The binder covered a surface formed by a charged helix, a short loop and the exposed edge of a β-strand, with hydrophobic side chains lying between helix and strand. This surface belonged to a ferrous iron transporter FeoA-like domain-containing protein from Verrucomicrobiota, and the binder was an antibody Fv. Every structure here was predicted, and every binding outcome was inferred from those models without any measurement.

Target: MTTQPHQRTHGHGAPQRMKLTELPTGASGRVCELSGKVEVCQRLREMGFCESAVVDKISGRHTLLCQLCGVRVALSSVAAQHIVVEPIRGAAGRAA

Starting design, numbered sequentially along each chain: VH: QVQLVQSGAEVKKPGASVKVSCKASGYTSTNLNMNWMRQAPGQGLEWMGWIDDELDVVTYADKFQGRVTFTLDTSISTAYMELSRLRSDDTAVYYCARPGEDLKPFDFAKWGQGTLVTVSS VL: DVVMTQSPLSLPVTLGQPASISCRSSQSLLDSEGKNLLHWYLQKPGQSPQLLIYLASNRLWGVPDRFSGSGSGTDFTLKISRVEAEDVGVYYCMQRRKPPPTFGQGTKLEIK

Predicted starting complex, target first:
């Protein structure tokens, strides 16, 4: 099931933050927050979900497939809900 | 004592696949994770990716995406790396690696002995 | 990808003399906690790589104190105060600040 964005914009101000699970398939986002226990956050950061990293969401059902700089990551939706992104306007995602 | 023991050397033809195993022993942690590296003859080290059963995560370096698959069999503490559509430039020693008990993730302190994969026409 | 550049690539050394190996990264390796996410490995002939120094300057247990690491940000150095025959092999720096982890080209240390 594809997550739809929950953001509403007023004019063209700053985009609203959303969980990576909510980012539409094919869209891109910039990592702005990691939530949860310190150990989980540190492991996600080491995988490349560090602040300001750009994530392209390629596909998503029970397992999300994402592209980061230099790596392709498959992660569960459970893990992905700890990653908060700011959608990048006009960016198109990439096909798998 | 923590050990990583890999499967033996393999000779393959171009277009075939190879599956290398890496059995972990001596760890007190229940988490099974594994990094995979390779080293072509006379060349340096290249990270291929990582798999972790606790986060249910698999990460592949872009160069290998689409050709490599990592799996785990936690019942026997064994990680697998399968590389498909082999080419002659895939000839390399393949290593599994992970941190020791006292180190942070990606501090590759423990390495398998290496598995030579030779791809020749 | 973060490019790791080592110098020199070949390092012939007389037994008992010091050795110094440089490693430069294309991006800062400092994390938000001020740690340098850079490691040094030695690969002895016919063996797997072994970790010597982690986080730029910390010796792994069992590594002789003649090995020391220094540097920060983008410039790092591994020093051997007095080279012994067992130190022969290829030395690699590796960064894990940004995926994918990347290695330097290696520095082959030989006794002349």
């Amino acid at each position: 099931m594809t997550t739809q964005p929950h953001q509403r914009t007023h004019g063209h101000g700053a985009p609203q933050r959303m969980k990576l699970t909510e980012l539409p398939t094919g869209a891109s986002g910039r990592v702005c927050e990691l939530s949860g226990k310190v150990e989980v956050c540190q492991r996600l950061r080491e995988m490349g979900f560090c602040e300001s990293a750009v994530v392209d969401k390629i596909s998503g059902r029970h397992t999300l497939l994402c592209q980061l700089c230099g790596v392709r990551v498959a992660l569960s939706s459970v893990a992905a809900q700890h990653i908060v992104v700011e959608p990048i306007r006009g960016a198109a995602g990439r096909a798998a | 004592q923590v050990q990583l023991v890999q499967s033996g050397a393999e000779v393959k033809k171009p277009g075939a696949s190879v599956k290398v195993s890496c059995k972990a022993s001596g760890y007190t942690s229940t988490n099974l994770n594994m990094n995979w590296m390779r080293q072509a003859p006379g060349q340096g080290l290249e990270w291929m990716g990582w798999i972790d059963d606790e986060l249910d995560v698999v990460t592949y370096a872009d160069k290998f995406q689409g050709r490599v698959t990592f799996t785990l069999d936690t019942s026997i503490s064994t990680a697998y790396m399968e590389l498909s559509r082999l080419r002659s430039d895939d000839t390399a020693v393949y290593y599994c690696a992970r941190p020791g008990e006292d180190l942070k993730p990606f501090d590759f302190a423990k390495w398998g002995q290496g598995t030579l994969v030779t791809v020749s026409s | 990808d973060v490019v790791m550049t080592q110098s020199p690539l070949s390092l012939p050394v007389t037994l008992g003399q010091p050795a110094s190996i440089s490693c430069r990264s294309s991006q800062s390796l400092l994390d938000s906690e001020g740690k340098n996410l850079l490691h040094w490995y030695l690969q002895k002939p016919g063996q797997s790589p072994q970790l010597l120094i982690y986080l730029a300057s910390n010796r792994l247990w069992g590594v002789p104190d003649r090995f020391s690491g220094s540097g920060s940000g983008t410039d790092f150095t591994l020093k051997i105060s007095r080279v012994e025959a067992e130190d022969v092999g290829v030395y690699y720096c590796m960064q894990r600040r940004k995926p994918p982890p990347t290695f330097g080209q290696g520095t082959k240390l030989e006794i002349k």

Heavy-chain D56, V58, Y60 and D62 made backbone hydrogen bonds with target S76, A74, R72 and G70. On the helix, heavy-chain D52 and E54 formed salt bridges with target R43, as light-chain R96 did with target E46. This was the first working design, and mutations were carried forward only where stated.

## Variant 1

With heavy-chain E54T and L55D and light-chain P99V, predicted affinity fell sharply. Heavy-chain E54 and L55 had engaged target R43, while the proline had rested against target M47, G48 and V71. No reliable pose emerged, so the loss of a salt bridge and of nonpolar packing was only a possible cause.

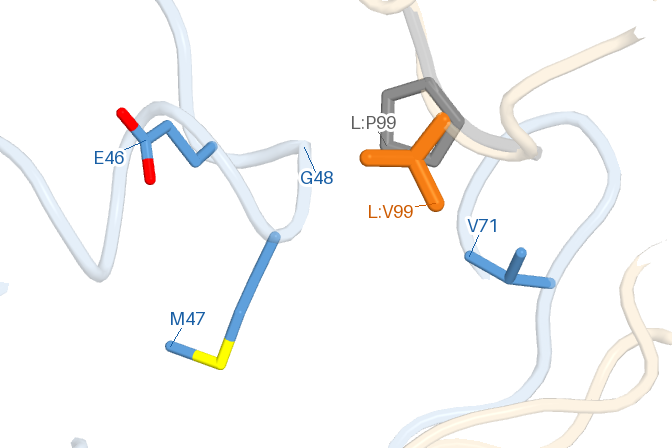
Light-chain P99V, overlaid on the earlier design's pose, is shown near target E46, M47, G48 and V71, with the old side chain gray, the new one orange and the target's residues blue. Throughout, dashed lines are the polar contacts of just the one model drawn; the text counts only contacts that most of the models share.

## Variant 2

Heavy-chain F106H and light-chain P99N left predicted affinity about the same. The histidine only grazed target E46, where the phenylalanine had packed. The asparagine kept the proline's contact with target V71 and hydrogen-bonded to the backbone of target E46 and M47, while heavy-chain Q65 gained a hydrogen bond to target R72. Polar gains may have offset lost packing.

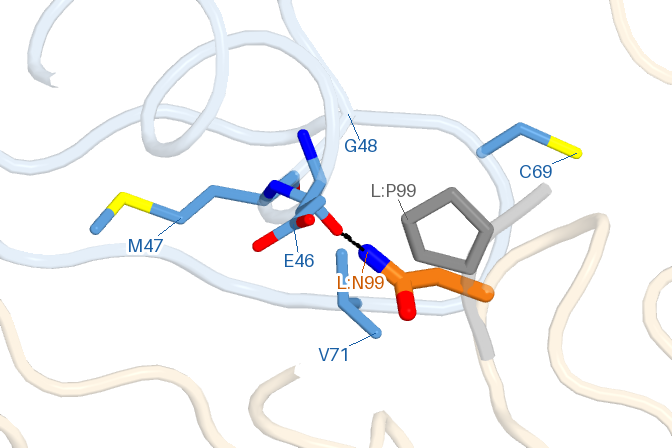
Light-chain P99N is shown with target E46, M47, G48 and V71.

## Variant 3

Heavy-chain D56M and F106K, with light-chain P99Y, were predicted to weaken binding. The original residues had met the target at S76, at E46 and around G48, respectively. Tyrosine may have been too bulky for the proline's place, but the complex was too uncertain to show this.

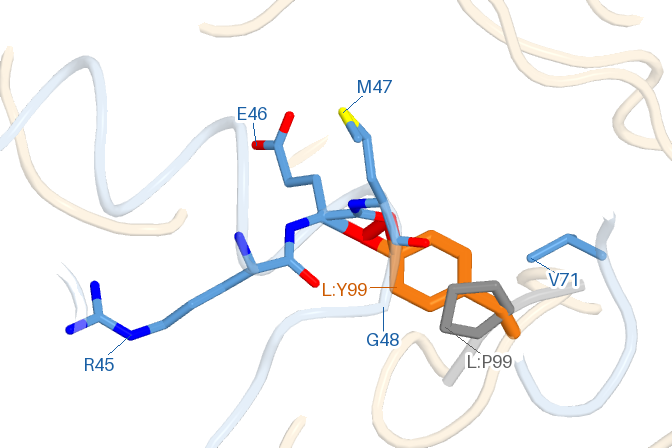
Light-chain P99Y appears beside target E46, M47, G48 and V71.

## Variant 4

The variant carrying heavy-chain D53K, V57A and P99S was predicted to bind far better and became the working design. Alanine kept the valine's contacts with target M47 and L75, and the other mutated positions had no persistent target contact before or after. Heavy-chain L55 gained a backbone hydrogen bond to target S76 and contact with target A79, and heavy-chain P105 reached target R43. The smaller alanine perhaps let CDR-H2 settle closer, though its effect was not isolated.

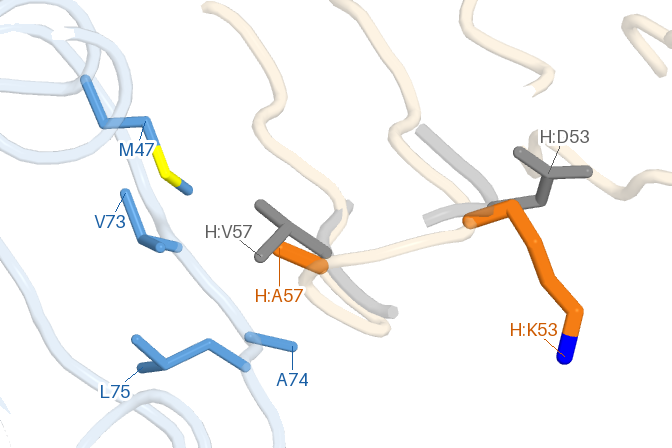
Heavy-chain V57A and D53K are shown with target M47, V73, A74 and L75.

## Variant 5

Heavy-chain D52Q, L55F and A57R made predicted affinity much lower, and the binder could not be placed reliably. Glutamine removed a charge that had paired with target R43. Phenylalanine may have crowded the leucine's site by target R43 and A79, and arginine probably suited nonpolar target M47 and L75 poorly.

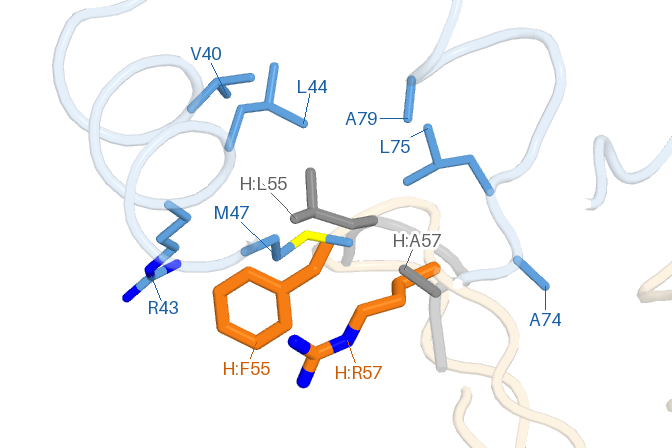
Heavy-chain L55F and A57R appear with target R43, M47, L75 and A79.

## Variant 6

Combining heavy-chain L55Y, V58F and T59Y gave a variant far inferior by the score. The replaced residues had followed the target strand past S76, A74, V73 and V71. Aromatic rings might have disrupted this close backbone pairing, although no dependable pose showed how.

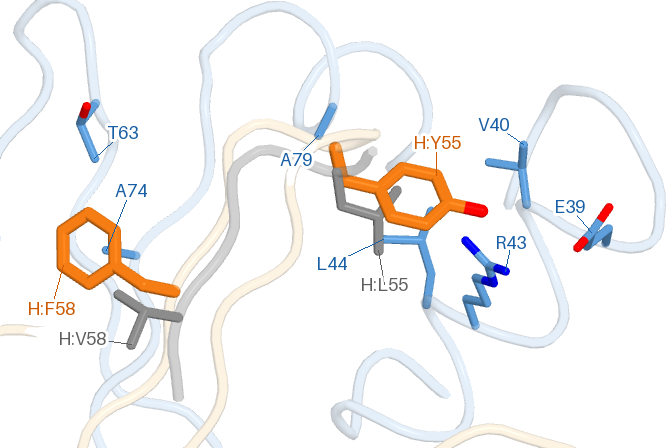
Heavy-chain L55Y and V58F are shown with target R43, L44, A74 and A79.

## Variant 7

After heavy-chain W50Y and V58I and light-chain P99R, predicted affinity fell steeply. The tryptophan had touched target M47, the valine target A74, and the proline target G48 and V71. The new contacts were unresolved, but a long, charged arginine seemed a poor match for the proline's nonpolar site.

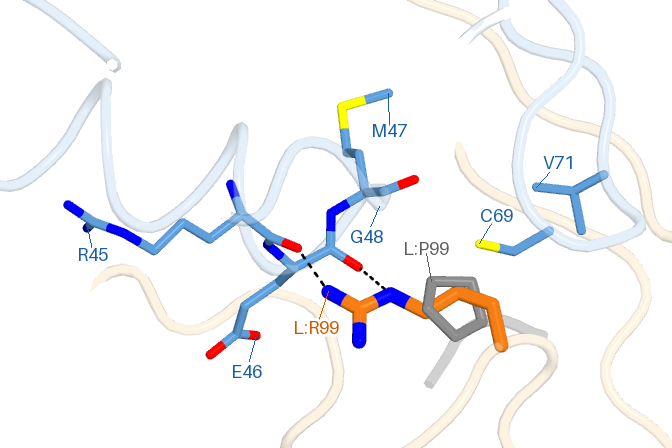
Light-chain P99R appears near target E46, M47, G48 and V71.

## Variant 8

Heavy-chain A57V and F108L lowered predicted affinity. The restored valine still touched target M47 and L75, but heavy-chain L55 lost its contacts with target S76 and A79. This supported the idea that alanine allowed a closer fit. Heavy-chain position 108 made no lasting target contact in either form, though it could have acted indirectly.

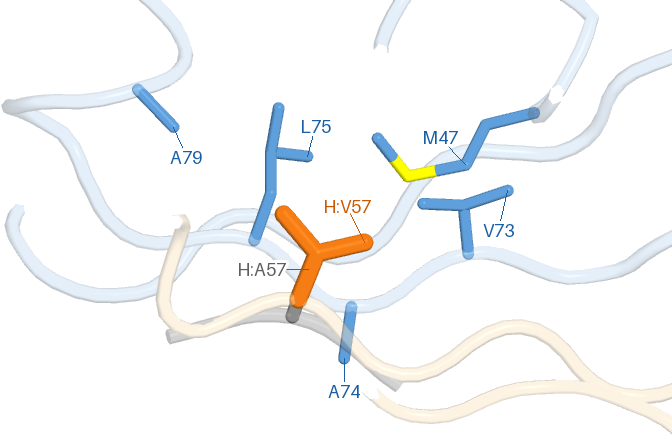
Heavy-chain A57V is shown with target M47, L75 and A79.

## Variant 9

With heavy-chain E101D and K104R, predicted affinity was essentially unchanged. Both CDR-H3 mutations conserved charge, and neither acidic residue held a target contact. The lysine had brushed target Q42 and E46, and the arginine merely brushed E46.

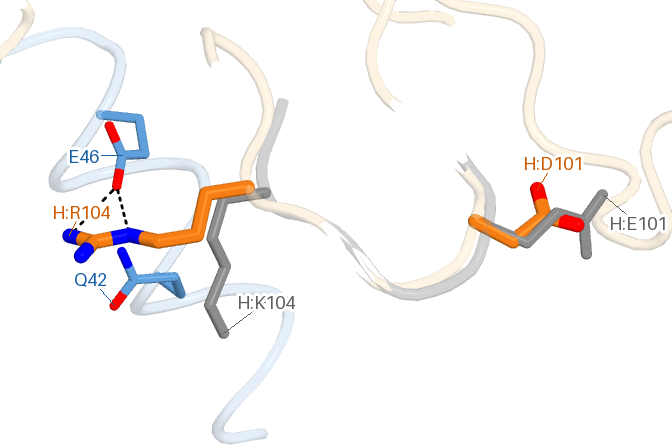
Heavy-chain K104R and E101D appear with target Q42 and E46.

## Variant 10

Heavy-chain E54Y and T59N were predicted to weaken binding greatly. Tyrosine lay against target V40 and R43 but gave up the glutamate's salt bridge. Asparagine kept contact with target V73 and hydrogen-bonded to the backbone of target M47, losing the threonine's contact with target V71. Heavy-chain L55 reached target L44, while heavy-chain P105 left target R43. The new contacts apparently did not repay those lost.

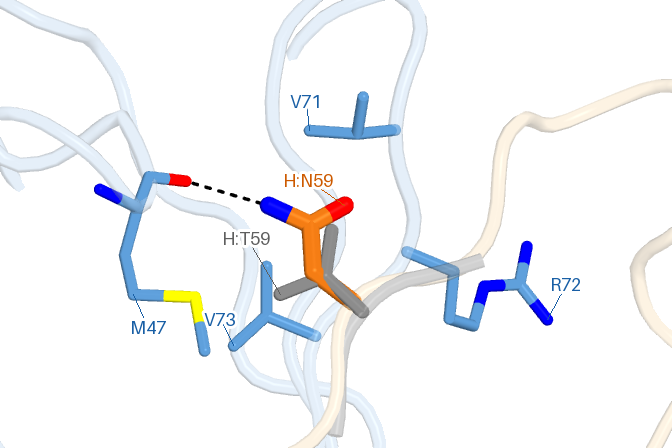
Heavy-chain T59N is shown with target M47, V71, R72 and V73.

## Variant 11

With heavy-chain L55M and A109D, predicted affinity rose, and both mutations entered the working design. Leucine had contacted target R43, S76 and A79, whereas methionine lay along the target helix against R43, L44 and M47. Its flexible, unbranched side chain plausibly fitted that patch better. Heavy-chain position 109 had no stable target contact, but an indirect contribution remained possible.

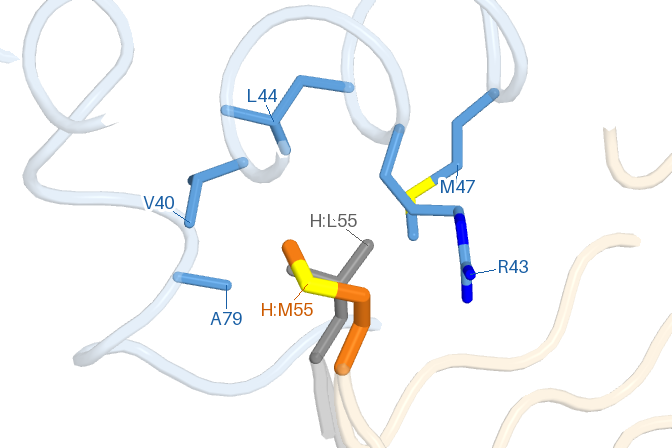
Heavy-chain L55M appears with target R43, L44, M47 and A79.

## Variant 12

The variant with heavy-chain D52K and A57G was predicted to bind worse. Lysine put a positive charge beside target R43 in place of a salt bridge, and heavy-chain E54 lost its own bridge to that arginine. Glycine gave up the alanine's packing against target M47 and L75, and heavy-chain M55 shifted from target M47 toward V40 and S76. Both repulsion and looser packing probably contributed.

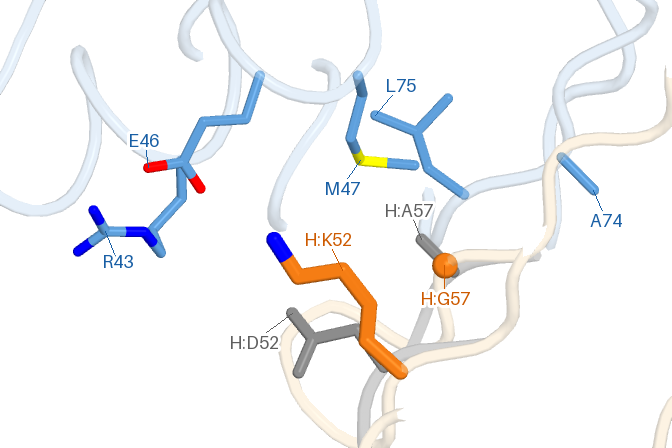
Heavy-chain D52K and A57G are shown with target R43, M47, A74 and L75.

## Variant 13

Heavy-chain A57Y and P105N, together with light-chain P99L, gave much lower predicted affinity. The alanine had fitted against target M47 and L75, the heavy-chain proline against target R43 and E46, and the light-chain proline around target G48. These sites may need compact residues, but no trustworthy pose was available to check.

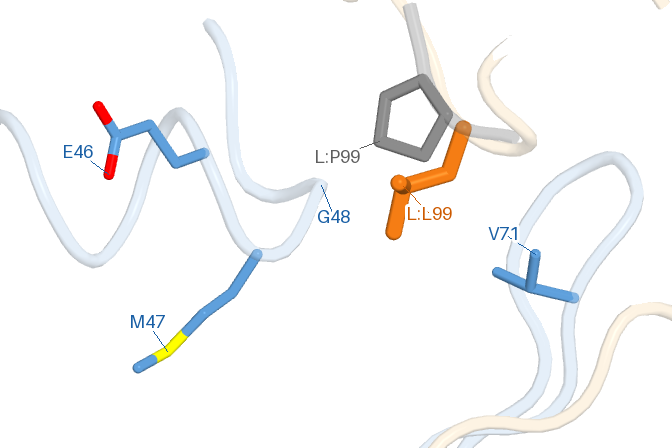
Light-chain P99L appears beside target E46, M47, G48 and V71.

## Variant 14

Pairing heavy-chain F106Y with light-chain R96N was inferior by the score. Tyrosine kept the ring's contact with target E46 and added target Q42, but asparagine lost the arginine's salt bridge to E46. Heavy-chain P105 also slipped off target R43. Leaving the target glutamate without its charged partner was a likely cost.

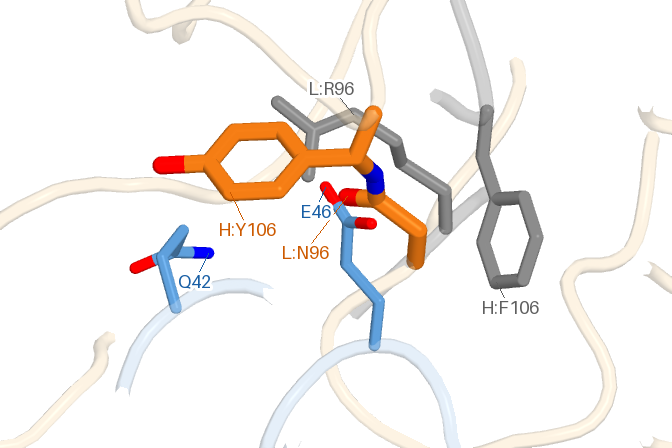
Heavy-chain F106Y and light-chain R96N are shown with target Q42 and E46.

## Variant 15

Heavy-chain K104R and light-chain P100A were predicted to strengthen binding and joined the working design. Where lysine had only skimmed the helix, arginine formed salt bridges with target E39 and E46 and lay against target Q42, despite the like charge of target R43 nearby. Light-chain R96 lost its bridge to target E46, heavy-chain W50 left target R43, and the alanine loosened the proline's contact with target G70 and V71. Because K104R had made no such bridges in variant 9, its benefit probably depended on light-chain P100A or on other differences between those variants.

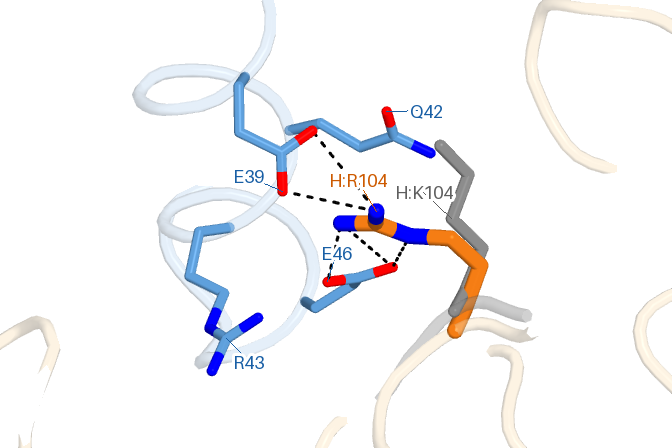
Heavy-chain K104R appears with target E39, Q42, R43 and E46.

## Variant 16

With heavy-chain D52W and T59Y and light-chain R96H, predicted affinity fell a long way, and no credible pose remained. Tryptophan removed a charged partner of target R43, and tyrosine may have overfilled the threonine's site on target V71 and V73. Light-chain R96 had by then been only marginally in contact with target E46.

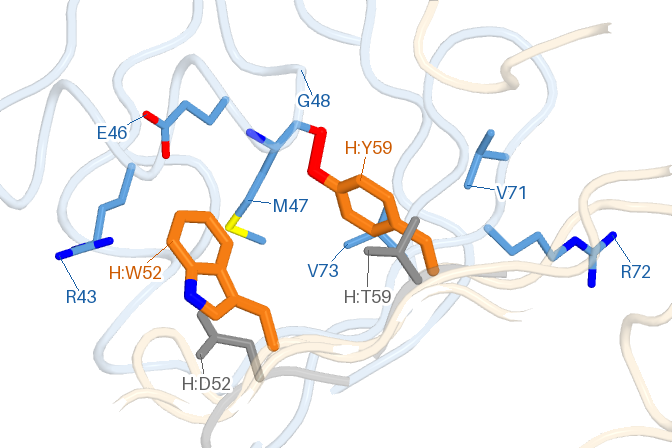
Heavy-chain T59Y and D52W are shown with target R43, M47, V71 and V73.

## What the target favored

The best design was variant 15, predicted to bind far better than the start. It carried heavy-chain D53K, L55M, V57A, P99S, K104R and A109D, and light-chain P100A.

Final design: VH: QVQLVQSGAEVKKPGASVKVSCKASGYTSTNLNMNWMRQAPGQGLEWMGWIDKEMDAVTYADKFQGRVTFTLDTSISTAYMELSRLRSDDTAVYYCARSGEDLRPFDFDKWGQGTLVTVSS VL: DVVMTQSPLSLPVTLGQPASISCRSSQSLLDSEGKNLLHWYLQKPGQSPQLLIYLASNRLWGVPDRFSGSGSGTDFTLKISRVEAEDVGVYYCMQRRKPAPTFGQGTKLEIK

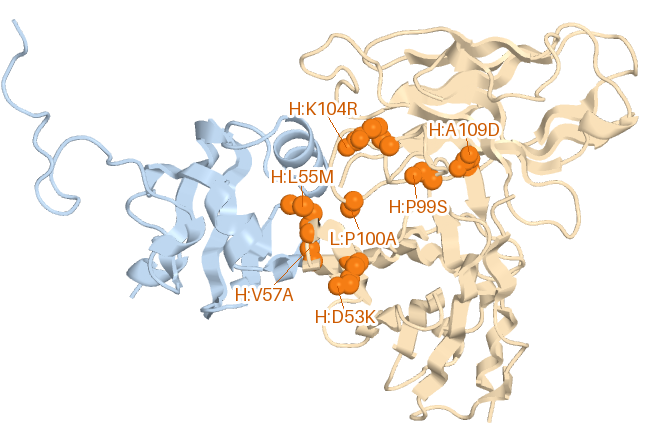
The whole final complex is shown with the target pale blue, the binder pale orange and the side chains that differ from the start as orange spheres.

The predictions favored a binder that paired its backbone with the target strand through heavy-chain positions 56, 58, 60 and 62, and that complemented the charges on the helix. This meant acidic residues at heavy-chain 52 and 54 for target R43, and an arginine for target E46, supplied by light-chain 96 or, in the final design, heavy-chain 104. The nonpolar patch was best served by flexible methionine at heavy-chain 55, small alanine at 57 and threonine at 59, with prolines at heavy-chain 105 and light-chain 99 covering the helix and loop. Asparagine was tolerated at the latter position.

Since mutations always came in groups, each preference remained an inference. The predictions argued against removing or reversing the charges facing target R43, against aromatic rings at heavy-chain 55, 57 or 59, and against bulky or hydrophobic replacements for light-chain P99.